Reshaping a nanobody against an EthD domain-containing protein

The surface this nanobody covers, on a bacterial EthD domain-containing protein, is built from helices. It mixes exposed proline, isoleucine, methionine and leucine side chains with some polar and charged ones. Nothing here has been tested at the bench: the structures and all effects on binding are computed.

The target sequence is MIKRVSFLRRKEGMDREAFLAHWTGPHAAIVRQLPGLRGLRFGRVQSWTPEEAAWDGVGEVWFDSIEAAHEAFATEPYLAMLIADRKLFIGEAQSCFVEEQTVVPPPDGR

The starting nanobody is EVQLVESGGGLVQAGGSLRLSCVASGITLGDSMIAWYRQPPGNERDWVATILGGATLYADSVKGRFTVSRDNAKNTLYLQMNSLEPEDTATYYCWDYSHQIWGQGTLVTVSS

Backbone model:
């Protein structure tokens, strides 16, 4: 099991609540259909001072492997739709794959 | 001004069929990314389908029963709904990704 973590910043001039609504609504509707997807989680970034936050959101997706994730994101129509959709609301994104090690289990249902 | 106007809703028996229309003005529908959503009574809007170019994605609950198509000459998007179930009862909306606008909705009621 592998997790892809993505840090997202909204487009310049975009209202933050509009970004979050689009990300968790229309964008998520496409992502949840990806073949081989095992999990999907959105984190709304919290900060002491929101105007100083480097990122607006953190997305997490789970797949069986890095190869499975690459195949899923390269599969049509998801590839074309996600390319078109991200242009509407994403200003910058950085992603990495992580292999998780649980040290203390999170609460049930999280 | 961009507008989307849905029509074709009504009362239909379970197992029946209905075709909804979404007429667009102020945009050229042909290359637009458009979605169908539905709002069951007392619930939030649920995603139904998204079309971009010749490709369509469907929610699992409607796959095989609903089909999205487009008539570019009429600037109209269609939702063909077959094998309707009472759980399909909702107000149906079309939504344009680029302008983030909704139509007024059209009510579909599926009776047992």
């Amino acid at each position: 099991m592998i997790k892809r973590v993505s840090f997202l910043r909204r487009k310049e001039g975009m209202d933050r609540e509009a970004f979050l609504a689009h990300w968790t609504g229309p964008h998520a509707a496409i992502v949840r259909q990806l073949p081989g997807l095992r999990g999907l989680r959105f984190g709304r970034v919290q900060s002491w001072t929101p105007e100083e936050a480097a990122w607006d959101g953190v997305g997490e997706v789970w797949f069986d492997s890095i190869e499975a994730a690459h195949e899923a994101f390269a599969t049509e129509p998801y590839l074309a739709m996600l390319i078109a959709d991200r242009k509407l609301f994403i200003g910058e994104a950085q992603s990495c794959f992580v292999e998780e090690q649980t040290v203390v289990p999170p609460p049930d249902g999280r | 001004e961009v507008q989307l106007v849905e029509s074709g809703g009504g009362l239909v028996q379970a197992g029946g069929s209905l075709r909804l229309s979404c007429v667009a003005s102020g945009i050229t529908l042909g290359d637009s990314m458009i979605a169908w959503y539905r709002q069951p009574p007392g619930n939030e809007r649920d995603w139904v389908a998204t079309i971009l170019g010749g490709a369509t994605l469907y929610a699992d609950s409607v796959k095989g029963r609903f089909t999205v198509s487009r008539d570019n000459a009429k600037n109209t998007l269609y939702l063909q709904m077959n094998s309707l179930e009472p759980e399909d009862t909702a107000t149906y909306y079309c939504w344009d990704y680029s302008h983030q606008i909704w139509g007024q909705g059209t009510l579909v009621t599926v009776s047992s």

Numbering runs sequentially along each chain and follows no antibody scheme. At the outset, the binder's CDR2 lies over target P77, Y78, A80 and M81, with M33 from CDR1 alongside. Framework W47 rests against target A29 and Q33, while CDR3 reaches target H22, P26, I30, D85 and L88. Each step makes one swap in the binder and is compared with the baseline, the best design up to that point.

We begin with T56V in CDR2, where the threonine only grazes target M81. The design ranks better and becomes the baseline. Valine makes no lasting contact with the target, so the interface does not explain the gain. Trading a hydroxyl for a methyl while keeping the branched shape may suit the loop itself.

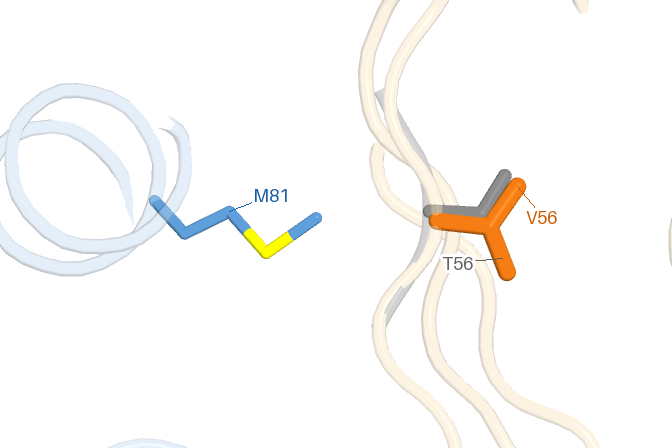
T56V near target M81, with the old side chain gray, the new one orange and target residues blue. Throughout, dashed lines are the polar contacts of just the one model drawn; the text follows the consensus of the predictions, so the two can differ.

Y58S replaces a CDR2 tyrosine that brushes target Q33. Predicted affinity is essentially unchanged, and the baseline keeps its tyrosine. Serine brushes Q33 too, which suggests that the ring contributes little here.

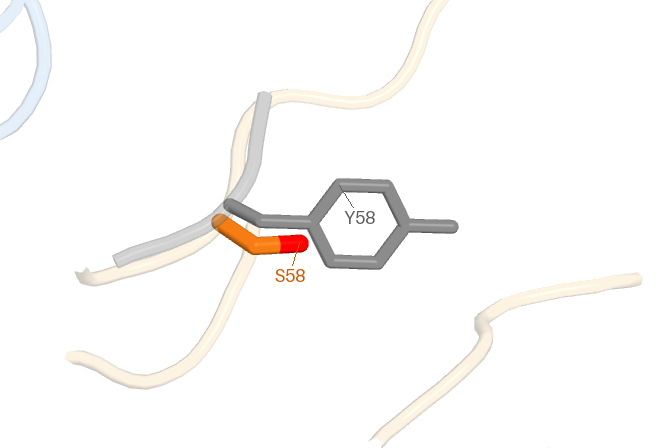
Y58S, with no target residue close enough to be drawn.

I51D puts a charge in CDR2, in place of an isoleucine at the fringe of target M81. This ranks far worse, and the model cannot place the binder with confidence. In nanobodies this isoleucine usually faces inward, so a buried carboxylate may be unsettling the loop's support.

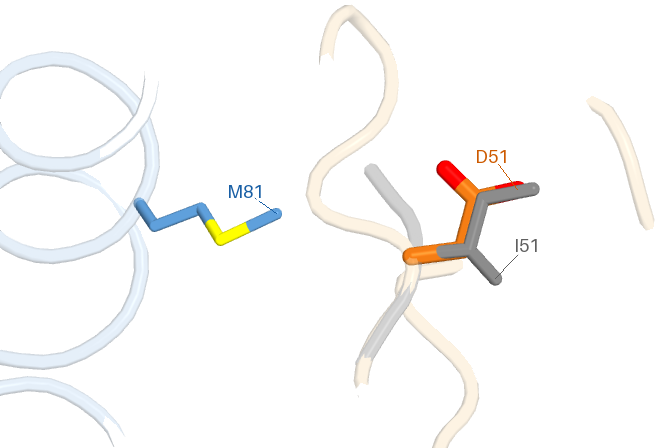
I51D near target M81, with the variant laid onto the earlier design's pose.

T50F enlarges a CDR2 threonine that sits against target M81. Predicted affinity falls sharply, and no reliable binding mode emerges. Phenylalanine would normally suit a methionine neighbor, so the likely trouble is lack of room.

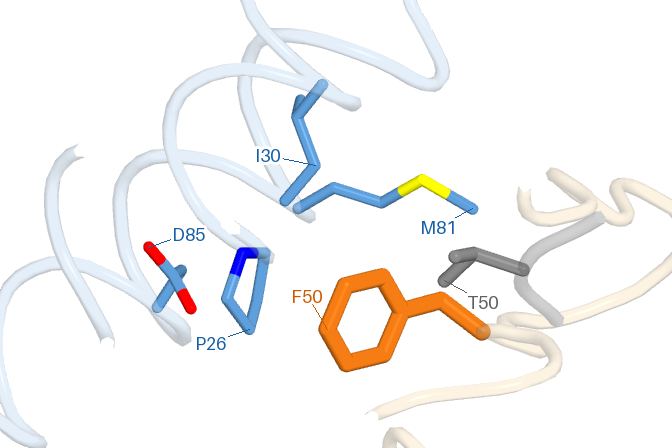
T50F with target P26, I30, M81 and D85.

In CDR3, W95H changes a tryptophan lying against target P26. The variant ranks far below the baseline, with its placement uncertain. Histidine is smaller and more polar, and probably cannot replace the broad nonpolar face of the indole.

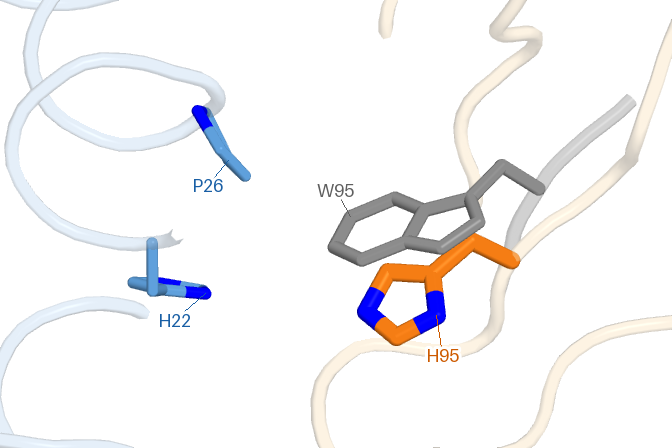
W95H with target H22 and P26.

T50H returns to the threonine beside target M81 with a polar ring. The drop in predicted affinity is large, and again there is no trustworthy pose. Since rings of differing polarity fare alike, size looks like the constraint at position 50.

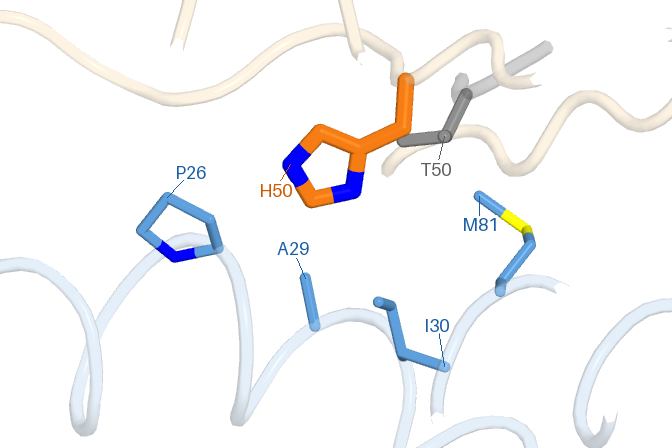
T50H with target P26, A29, I30 and M81.

V56Y replaces the valine introduced earlier, which has no persistent partner on the target. It ranks much worse. The binder takes up a different pose, yet tyrosine finds no stable contact either. The effect is presumably indirect, perhaps through the way CDR2 accommodates a large ring.

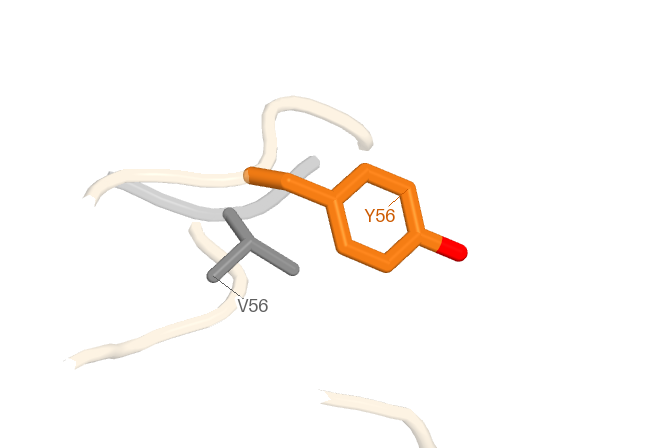
V56Y, with the old binder laid onto the new pose and no target residue near enough to draw.

M33Y alters the CDR1 methionine that nestles against target I30 and M81. Predicted affinity falls a long way, and the model settles on no convincing complex. A flexible methionine can bend to fit between nonpolar neighbors, where a rigid ring probably cannot.

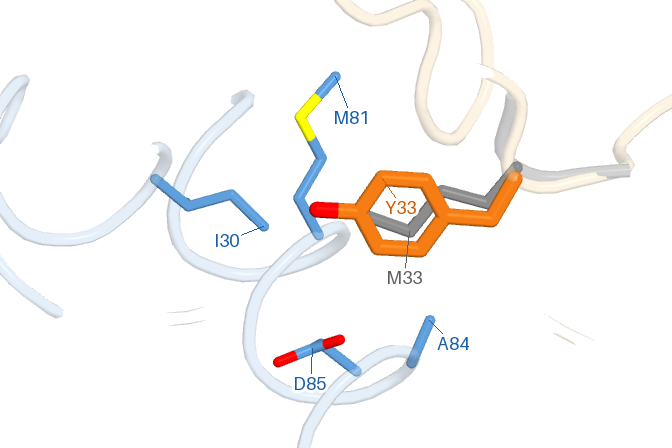
M33Y laid onto the earlier design's pose, with target I30, M81, A84 and D85.

A55V adds two methyl groups to a CDR2 alanine touching target P77. Predicted affinity rises, and this swap joins T56V in the baseline. Valine reaches target Y78 and M81 as well as P77, plausibly filling nonpolar space that alanine leaves open. The pose also shifts. Binder W47 gains target G25 and P26 but leaves Q33, and binder L52 gains P77, while binder M33 loses I30 and binder T50 loses M81. Some of the benefit may come from this reseating.

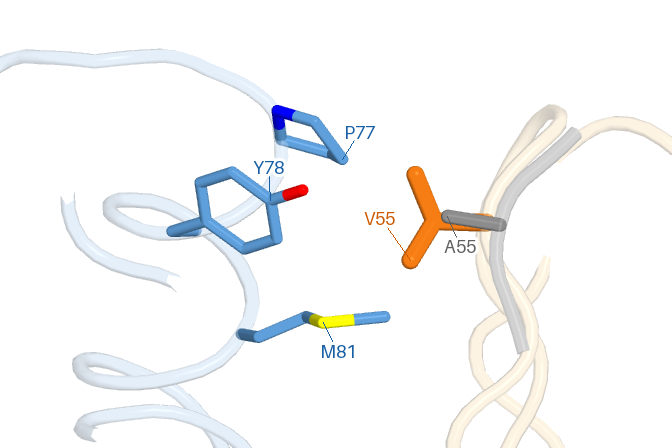
A55V with target P77, Y78 and M81, the old binder laid onto the new pose.

W95H is tried again on this baseline, where the tryptophan just skims target L88. The design ranks far worse. Histidine skims L88 too, but binder Y97 loses the hydrogen bond it makes to target D85 in the baseline. The tryptophan may therefore matter largely as a support for CDR3.

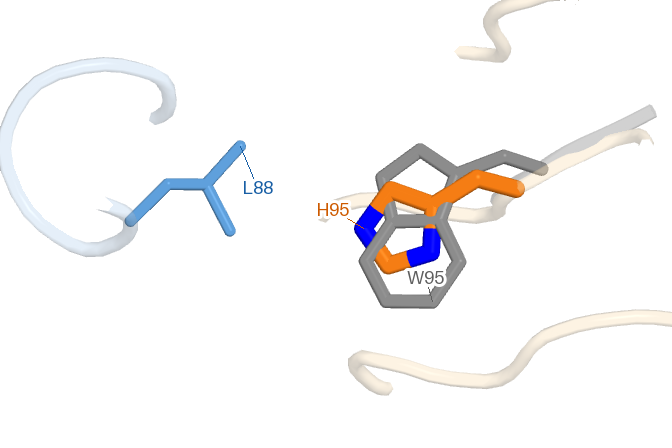
W95H beside target L88.

V55M lengthens the side chain that now meets target P77, Y78 and M81. Predicted affinity falls steeply, and the pose becomes unreliable. Methionine is still hydrophobic, so the site appears to want valine's compact shape as well as its chemistry.

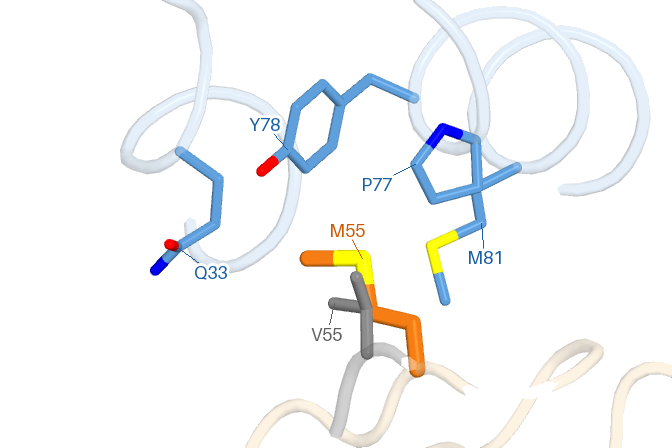
V55M with target Q33, P77, Y78 and M81.

M33Y also gets another look, now that the methionine rests only on target M81. It ranks well below the baseline, by a wide margin. Tyrosine contacts target A84 instead, and binder Y97 loses both its packing and its hydrogen bond with target D85. The ring seems to intrude on the space Y97 uses.

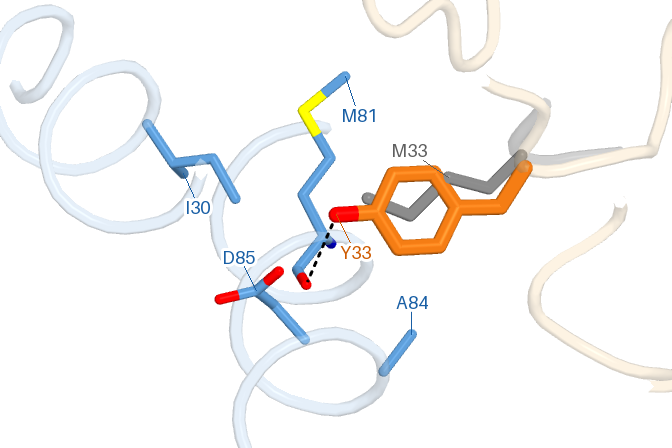
M33Y with target I30, M81, A84 and D85.

M33W puts a larger ring in place of that methionine on target M81. Here too predicted affinity falls heavily. Tryptophan lies against target A84 and D85, while binder L52 leaves target P77 and A80, and binder V55 leaves P77. Its bulk probably levers CDR2 off the helix.

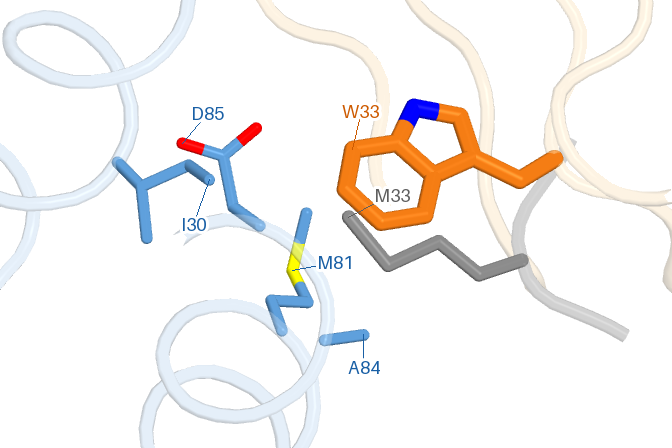
M33W with target I30, M81, A84 and D85.

V55P exchanges the valine against target P77, Y78 and M81 for a residue of similar size. The result ranks far worse. Proline keeps P77 and Y78 but misses M81, and the hydrogen bond from binder Y97 to target D85 disappears. Proline restricts the backbone and lacks an amide hydrogen, so it may distort the loop enough to disturb the wider fit.

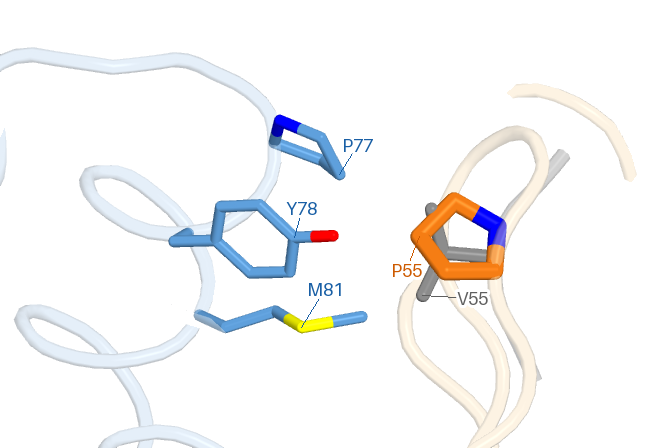
V55P with target P77 and Y78, alongside M81.

Y97L replaces the CDR3 tyrosine that lies along target A84, D85 and L88 and hydrogen-bonds to D85. A large fall in predicted affinity follows. Leucine holds only L88, and although binder W95 now presses on L88 too, that does not compensate. Both the ring's reach and its hydroxyl probably count, but this swap removes them together.

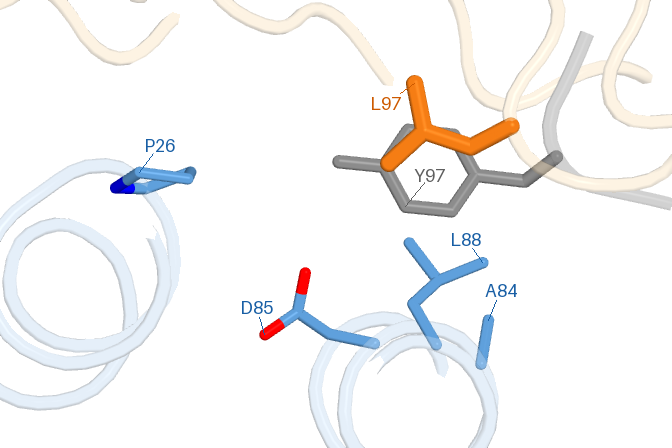
Y97L with target P26, A84, D85 and L88.

L52E brings a charge to CDR2, where leucine covers target P77, A80 and M81. The variant ranks much worse and cannot be docked with any certainty. That patch offers no positive partner, so glutamate would likely give up its water for little return.

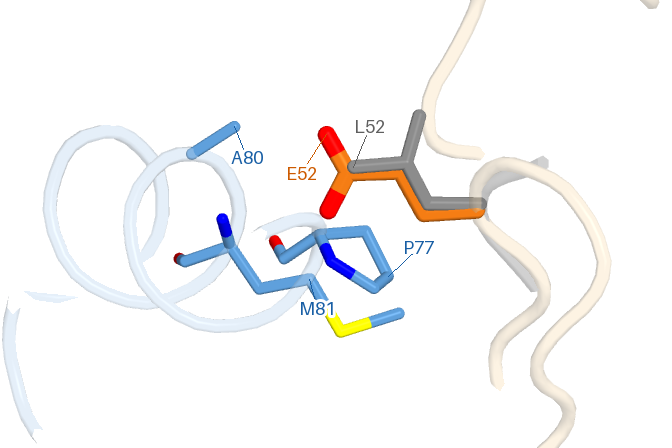
L52E with target P77, A80 and M81, the variant laid onto the earlier design's pose.

L57V shortens a CDR2 leucine in contact with target A29, I30, Q33 and M81. This ranks better and is carried into the baseline. Valine keeps A29, I30 and Q33 but lets go of M81. Binder V55 also leaves M81, while binder W95 settles against target L88. The shorter side chain may let the binder seat more comfortably, though the contacts alone do not establish why.

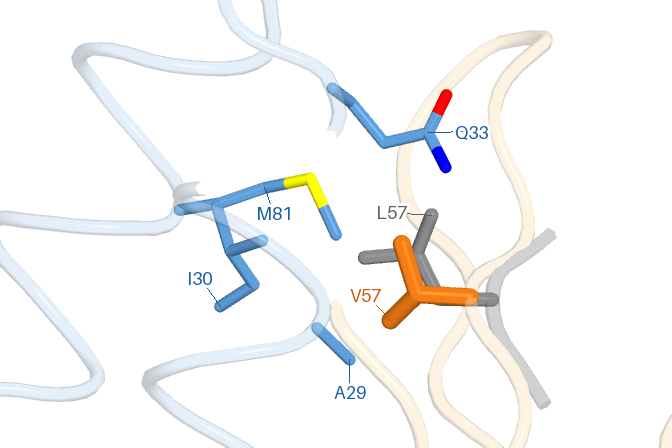
L57V with target A29, I30, Q33 and M81.

L52N tries a neutral polar group in place of the leucine over target P77, A80 and M81. Predicted affinity falls, and leucine stays. Asparagine retains only M81. Taken with the glutamate result, this suggests that the patch prefers a nonpolar cover, and tolerates an amide better than a charge.

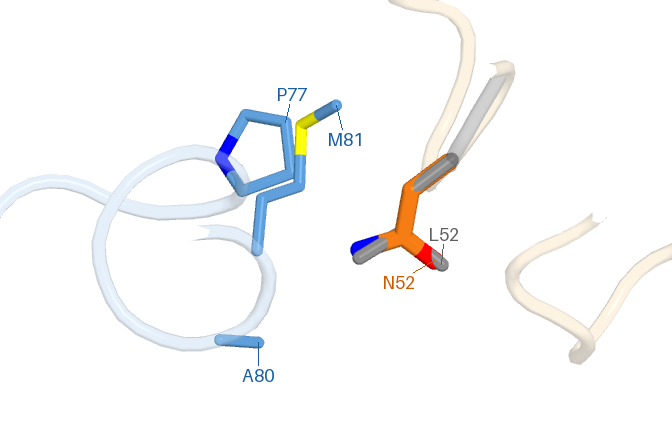
L52N with target P77, A80 and M81.

The best design overall carries A55V, T56V and L57V, three consecutive valines in CDR2. It ranks far better than the start, and its interface is predicted with confidence.

Its sequence is EVQLVESGGGLVQAGGSLRLSCVASGITLGDSMIAWYRQPPGNERDWVATILGGVVVYADSVKGRFTVSRDNAKNTLYLQMNSLEPEDTATYYCWDYSHQIWGQGTLVTVSS

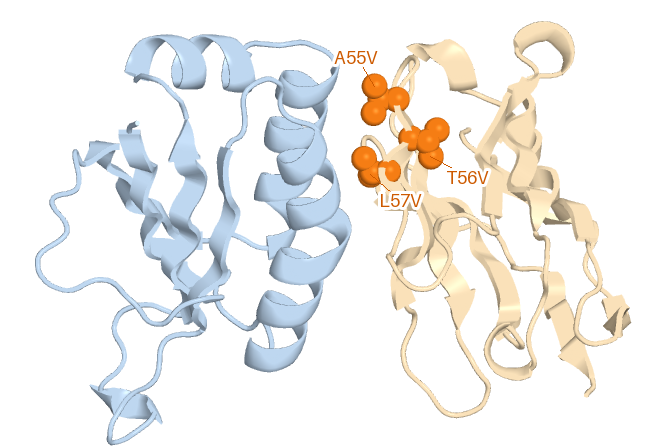
The whole final complex, with the target pale blue, the binder pale orange and the side chains that differ from the start as orange spheres.

For this target, the predictions favor closely fitted nonpolar side chains over the helices. Binder L52 covers target P77, A80 and M81, and the flexible M33 also meets M81. Compact valines suit binder position 55, against target P77 and Y78, and position 57, against target A29, I30 and Q33. Valine is also preferred at 56, despite making no lasting contact.

In CDR3, the predictions favor keeping W95 beside target L88, and Y97 along target A84, D85 and L88 with its hydrogen bond to D85. From the framework, W47 lies on target G25, P26 and A29, and D60 forms a salt bridge with target R32, although no step probes either residue.

The binder changes to avoid, on these predictions, are rings at 33, 50 or 56, a long side chain or proline at 55, a negative charge at 51, polar or charged replacements at 52, and smaller substitutes for the aromatics at 95 and 97. On this surface, a good fit appears to count for more than added bulk.